Reshaping a nanobody against a phage thioredoxin

The starting design was a nanobody modelled against TrxA, a thioredoxin-family protein from an uncultured Caudovirales phage. It sat mostly on the target's loops, holding on through CDR2 and CDR3. Nothing here was measured in a laboratory: the structures and all changes in binding were computed.

Target sequence: MNMKILKFSASWCGPCKMLSMTIKGIEDQIPYPVEEIDIDVNTEMAQKYSIRGVPTMVLVDGDKEVKRKVGAMTTPELKQFLSI

Starting nanobody: QVQLQESGGGLVQAGGSLRLSCTVSGRIFSTDSLGWFRQAAGKGREFVAAMIWGGSSTYHTDSVKGRFTISKDSAKNTMYLQMNSLKPEDTAVYYCAHSRDRAFRLDPDGYPNWGQGTQVTVSS

Predicted structure:
């Protein structure tokens, strides 16, 4: 398994900062690496995953998308997304 | 379940200004997103600008940066779009939209709630 989380964000995005705080709050429980992708810098990745809003978290296994969630999450929502 | 009503559209000469209003009926949470879209004849709805209600986060599409400014009056539950240096290509029906998904949505499909629209016509 080569699972990781792609977190699409932007520097102007308040909800993206909220999500980062939630992630930091449980970072020792997260079973996958989290890769931050700024949609203004890496437009090719944003296009590849058809990102229509920020934040968007995409769980991938190698190149295969497993699931995604748009929007900031509470801690329970984030745990549910991660299945932890 | 908010309701949205746009106003302030009209006919204006190129180079002119208009201010659009979007009055929101119902409860708006600080994490809600509000946006302006526009639809020219025969085209889909195009993103113009968006904000998160409770903060200072705003975003404008490149073609309107420096000319259009999104803002709000929290006491009146009203979002504004100040449109300066108007061009004929800005002619469209302008819509406001609302979502509760705690995200900046740049696509129309991300907004479940829409106003009826207000026509802006810019003559040369």
């Amino acid at each position: 398994m080569n699972m990781k989380i792609l977190k699409f964000s932007a520097s102007w995005c308040g909800p993206c900062k909220m999500l980062s705080m939630t992630i930091k709050g449980i970072e020792d429980q997260i079973p996958y690496p989290v890769e931050e992708i700024d949609i203004d810098v890496n437009t090719e990745m944003a296009q590849k995953y058809s990102i229509r809003g920020v934040p968007t978290m995409v769980l991938v296994d190698g190149d295969k998308e497993v699931k995604r969630k748009v929007g900031a999450m509470t801690t329970p929502e984030l745990k549910q997304f991660l299945s932890i | 379940q908010v309701q949205l009503q746009e106003s302030g559209g009209g006919l204006v000469q190129a180079g002119g200004s208009l201010r659009l209003s979007c009055t929101v009926s119902g409860r708006i949470f600080s994490t809600d997103s509000l946006g302006w879209f526009r639809q020219a004849a025969g085209k889909g709805r195009e993103f113009v600008a968006a904000m998160i209600w409770g903060g200072s986060s705003t975003y404008h599409t490149d073609s309107v940066k420096g000319r259009f400014t999104i803002s709000k009056d929290s006491a009146k539950n009203t979002m504004y779009l100040q449109m300066n240096s108007l061009k004929p290509e800005d002619t469209a029906v302008y819509y406001c939209a609302h979502s509760r998904d705690r995200a900046f949505r740049l696509d129309p499909d991300g907004y479940p709630n829409w106003g009826q629209g207000t026509q802006v016509t810019v003559s040369s």

Numbering runs sequentially along each chain, with no antibody scheme. In CDR2, I52 rested on target P15, Y59 lay against target W12, and S57 hydrogen-bonded to the backbone of target W12 and G14. CDR3 ran across the neighbouring surface, forming backbone hydrogen bonds with target A72, V54 and R52 and salt bridges with target E77 and R52. Every mutation below is in the nanobody.

Trial 1. We began with F104W in CDR3. The phenylalanine packed against target W12, C13 and P15, and its backbone hydrogen-bonded to that of V54. The mutation was predicted to be strongly deleterious. No reliable binding pose emerged, which suggests that a site suited to a single ring had no room for the larger indole.

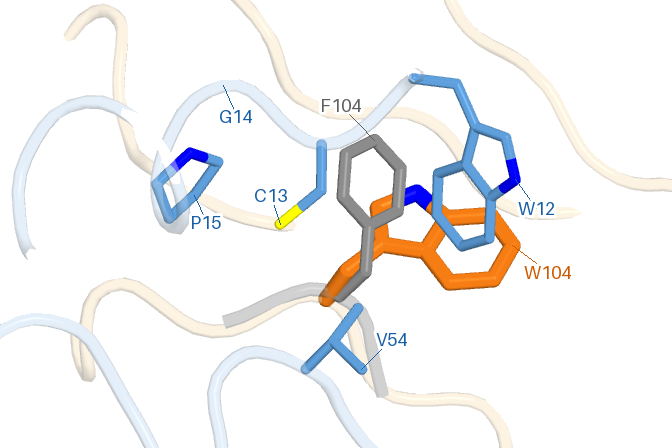
F104W beside target W12, C13, G14, P15 and V54, with the old side chain gray, the new one orange and target residues blue. Throughout, dashed lines are the polar contacts of just the one model drawn; the discussion ignores those that don't recur across predictions.

Trial 2. Next came R105Y, replacing a CDR3 arginine that leaned on target V70. The prediction was neutral, so the starting design stayed. Tyrosine kept that contact and also reached target G53; apparently neither the positive charge nor the extra packing counted for much in this exchange.

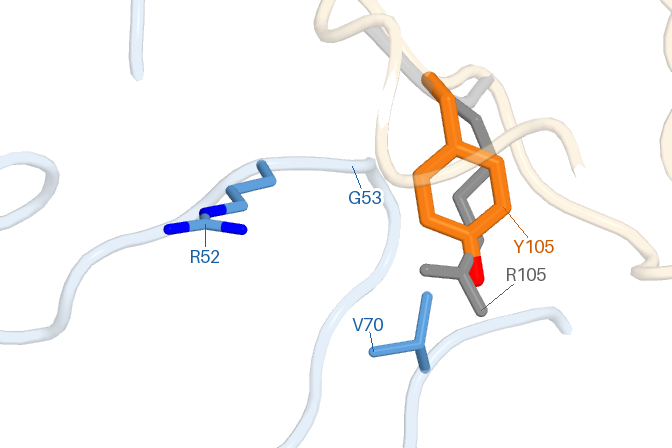
R105Y with target R52, G53 and V70.

Trial 3. R102P changed a well-connected CDR3 residue. The arginine packed on target A72, hydrogen-bonded to its backbone, partly through its own main chain, and formed a salt bridge with E77. This variant ranked far worse, and the model could not place it with confidence. Proline lacks both the charge and a backbone NH, and it restricts the loop, so several losses may have combined.

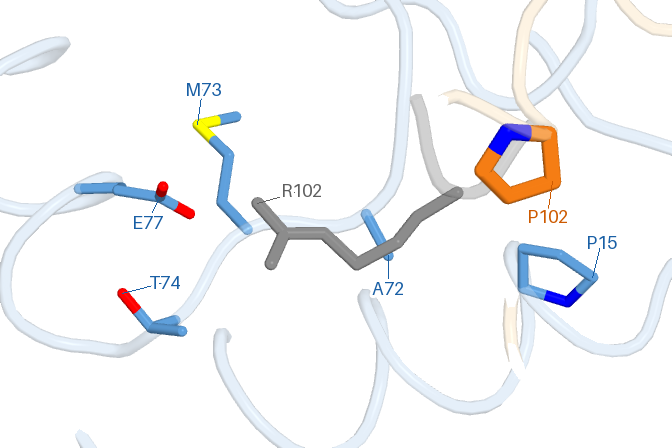
R102P, laid onto the earlier design's pose, with target P15, A72, M73, T74 and E77.

Trial 4. With L106I we came to a CDR3 leucine whose contact was a backbone-to-backbone hydrogen bond with target R52. Predicted affinity hardly moved, and leucine stayed. Isoleucine preserved the bond and added packing against R52, so a hydrophobic side chain of the same size seemed an acceptable stand-in.

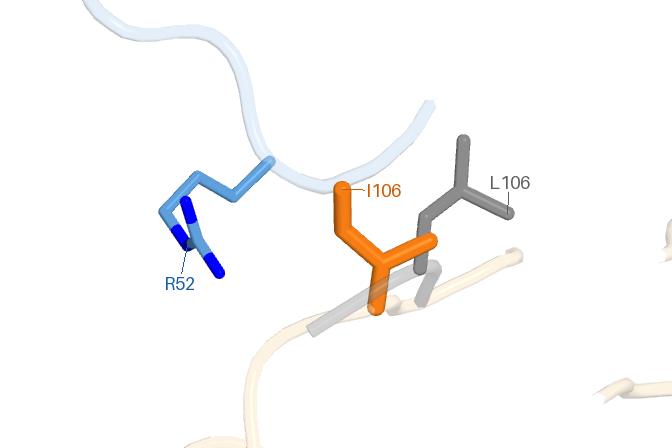
L106I next to target R52.

Trial 5. A103I enlarged a CDR3 alanine that only grazed target P15, V54, P55, V70 and G71. The change was expected to reduce affinity sharply, and it left no convincing pose. Light contact with surrounding residues need not mean spare room: the methyl group probably sat in a hollow too shallow for isoleucine.

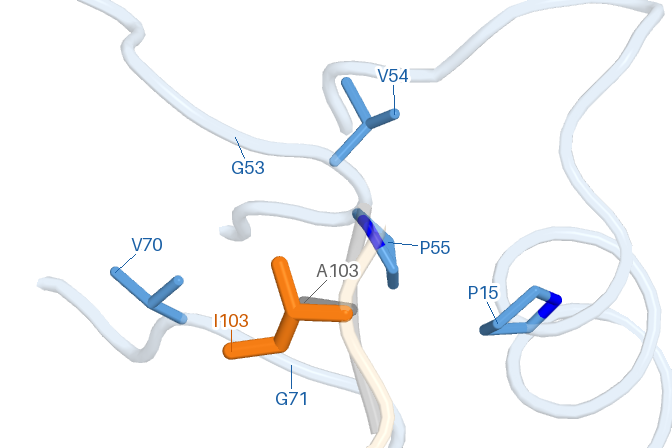
A103I among target P15, G53, V54, P55, V70 and G71.

Trial 6. L106D put an acid where leucine's backbone bonded to target R52. It ranked far below the best design so far, with no dependable pose. One might have expected a salt bridge with that arginine, but the hydrophobic side chain may have been needed to hold the loop in shape.

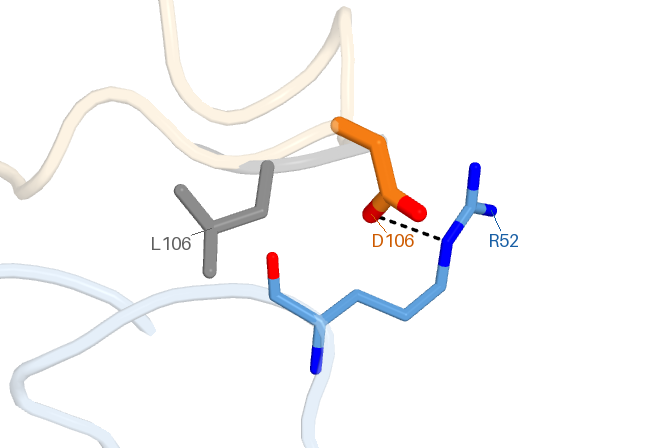
L106D alongside target R52.

Trial 7. R102S shortened the arginine that engaged target A72 and E77. The model judged this highly deleterious and again found no trustworthy pose. Serine retains the backbone NH that proline lacks, so the two trials together pointed to the arginine side chain itself, with its reach and charge.

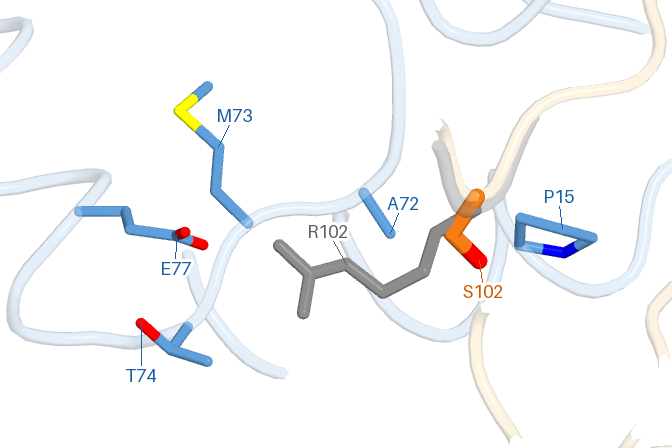
R102S near target P15, A72, M73, T74 and E77.

Trial 8. D107F replaced a CDR3 aspartate that both packed against target R52 and formed a salt bridge with it. The mutation was expected to enhance affinity, and it became part of the best design so far. Phenylalanine gave up the salt bridge but kept the packing. An aromatic face can lie favorably against arginine, and nanobody D109 was still there to pair with the charge, which may explain the gain.

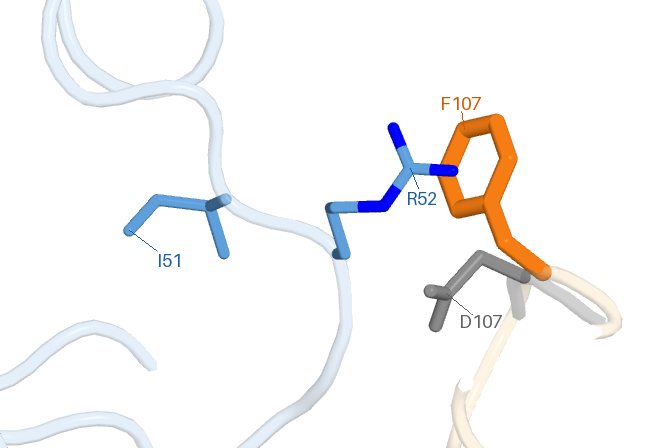
D107F with target I51 and R52.

Trial 9. Over in CDR2, I52G removed the side chain resting on target P15. A large drop in affinity was predicted. Glycine made no lasting contact with the target, so the likely cost was the lost hydrophobic cover on that proline, perhaps along with a floppier loop.

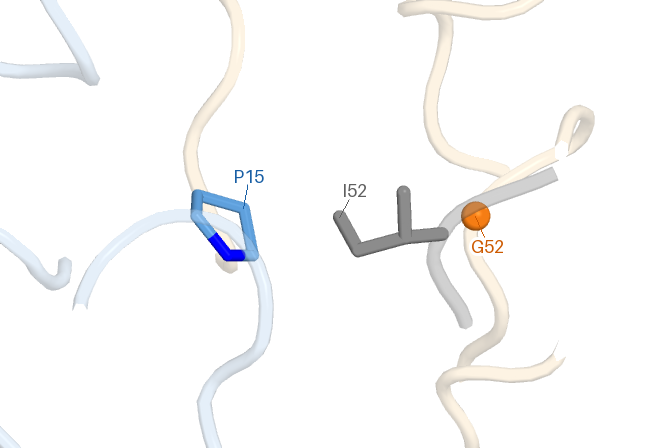
Nanobody I52G opposite target P15.

Trial 10. F107R exchanged the ring lying on target R52 for an arginine. The variant ranked much worse, and its pose could not be settled. Repulsion between two neighbouring positive charges was a plausible cause.

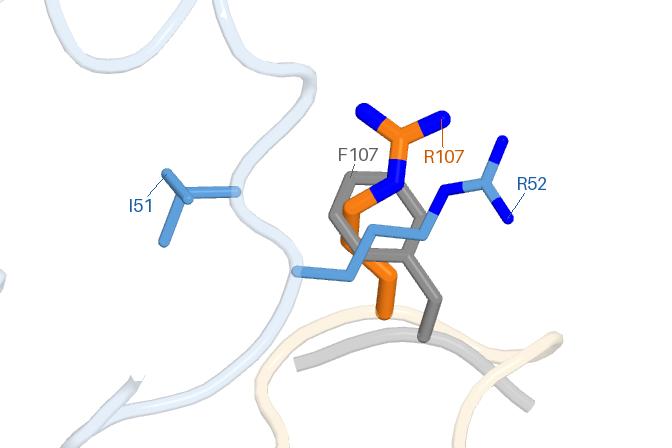
F107R facing target I51 and R52.

Trial 11. F107L offered target R52 an aliphatic side chain in place of the phenyl ring. This was predicted to be strongly deleterious. Leucine still packed on R52, so hydrophobic contact alone seemed insufficient; the flat aromatic face may have mattered.

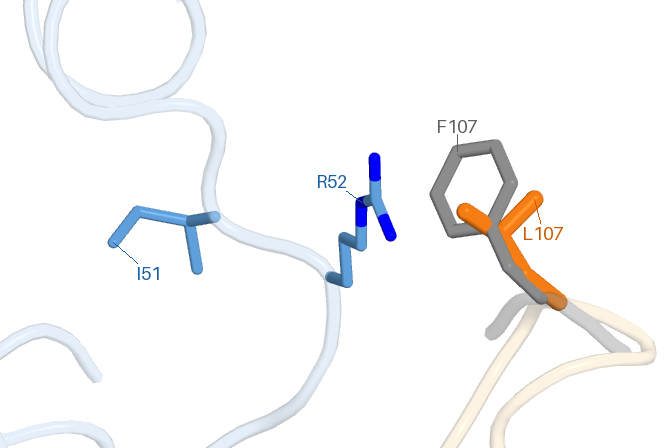
F107L beside target I51 and R52.

Trial 12. F107W put a larger aromatic where phenylalanine met target R52. Affinity was expected to fall steeply. Tryptophan also packed on R52, and the contacts did not explain the difference. Presumably the ring's size and shape counted as well as its aromatic character.

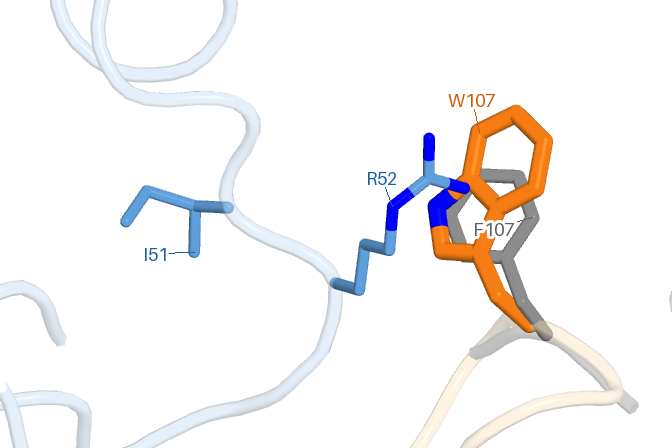
F107W against target I51 and R52.

Trial 13. R105N returned to the arginine lying on target V70. The result ranked far better, and the best design so far now carried both F107 and N105. Yet asparagine only brushed target R52, G53 and V70, so new contacts did not account for the gain. Nor was losing the charge an obvious answer, since tyrosine had been neutral in the starting design. A small polar residue may simply have let the loop settle more comfortably.

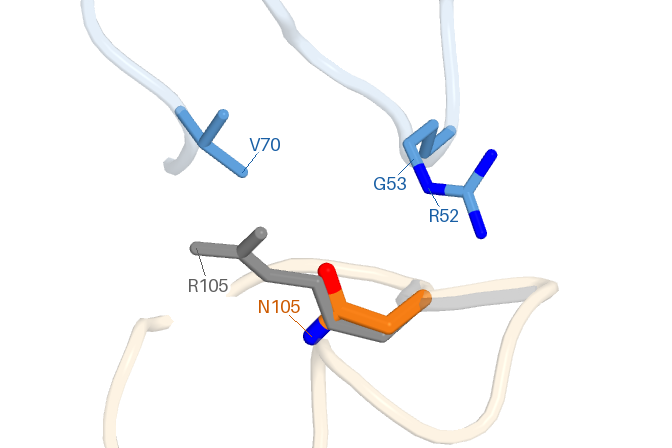
R105N with target R52, G53 and V70.

Trial 14. With N105 in place, F107I substituted a branched aliphatic group for the ring on target R52. It was predicted to be deleterious. Isoleucine kept the packing, but the salt bridge between nanobody D109 and target R52 disappeared, suggesting that position 107 helped to arrange that neighbouring pair.

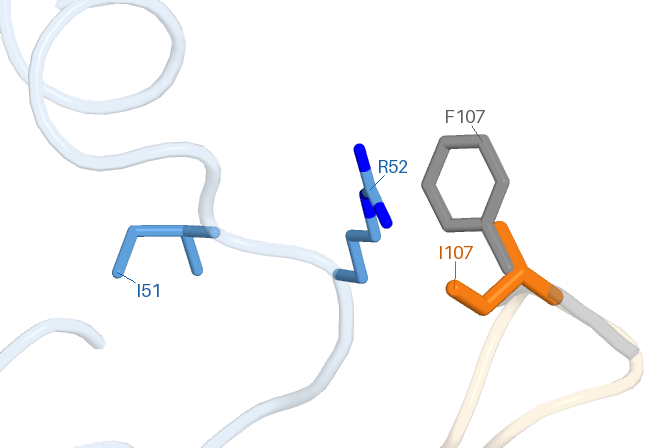
F107I near target I51 and R52.

Trial 15. F107W was tried again, this time alongside N105, replacing the same phenylalanine on target R52. It ranked worse, though by a smaller margin than before. The indole still lay against R52, and in both backgrounds the single ring appeared to be the better fit.

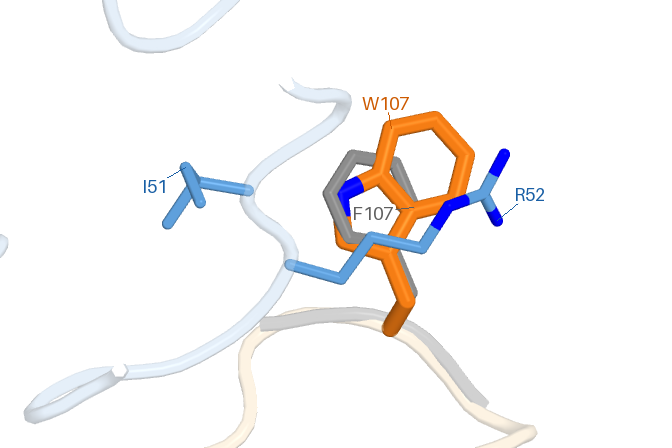
F107W, in the design carrying N105, with target I51 and R52.

Trial 16. D101L altered a CDR3 aspartate at the fringe of target V70, G71 and A72. The mutation was expected to reduce affinity greatly. Leucine did pack on V70, so the contacts gave no clear reason for the loss. The aspartate may have supported the loop's conformation or balanced nearby positive charge.

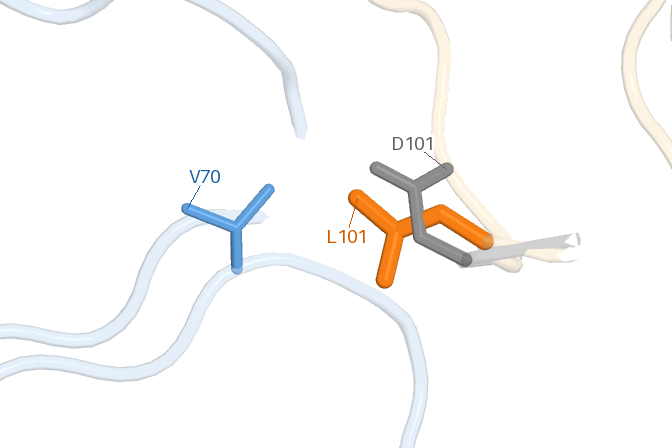
D101L next to target V70.

Trial 17. L106Y placed an aromatic ring on the residue whose backbone bonded to target R52. This ranked far worse than the best design so far. The bond survived, and tyrosine added packing against target I39, R52 and G53. More contact was no guarantee of a gain; accommodating the bulkier ring may have strained the loop.

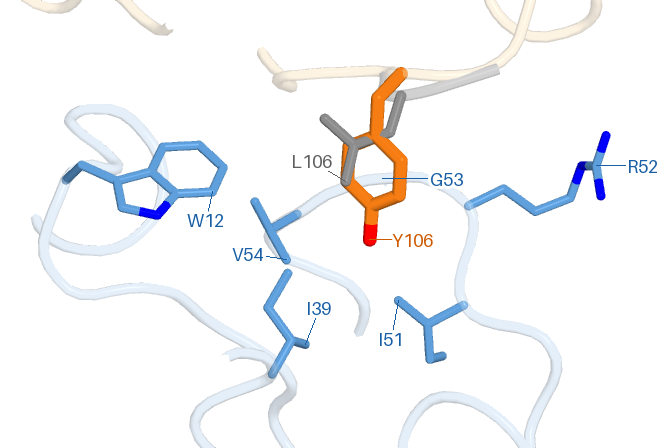
L106Y among target W12, I39, I51, R52, G53 and V54.

The best design overall carried two mutations, D107F and R105N. It ranked far better than the start, and its interface was predicted with confidence.

Final nanobody: QVQLQESGGGLVQAGGSLRLSCTVSGRIFSTDSLGWFRQAAGKGREFVAAMIWGGSSTYHTDSVKGRFTISKDSAKNTMYLQMNSLKPEDTAVYYCAHSRDRAFNLFPDGYPNWGQGTQVTVSS

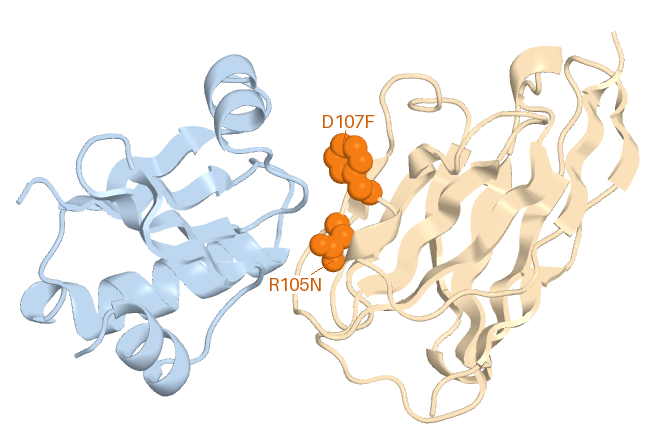
The whole final complex, with the target pale blue, the nanobody pale orange and the side chains that differ from the start as orange spheres.

So what did this target want from a binder? Around target W12, C13 and P15, the predictions favored closely fitted hydrophobic groups: phenylalanine at nanobody position 104, a small alanine at 103 and isoleucine at 52. S57 and Y59 contacted this patch too, although neither was varied. Toward target A72 and E77, they favored the long, positive arginine at 102. Backbone hydrogen bonds from 102, 104 and 106 tied CDR3 to the surface.

At target R52, the preferred arrangement was phenylalanine at 107, with D109 supplying the salt bridge and leucine or isoleucine at 106. Near target V70, the predictions favored small polar side chains that made little contact: asparagine at 105 and aspartate at 101.

They argued against extra bulk at 103, 104, 106 and 107, an aliphatic or positive residue at 107, an acid at 106, a leucine at 101, and trimming the side chains at 52 or 102. Throughout, the fit of a side chain seemed a better guide to predicted affinity than how much of the target it touched.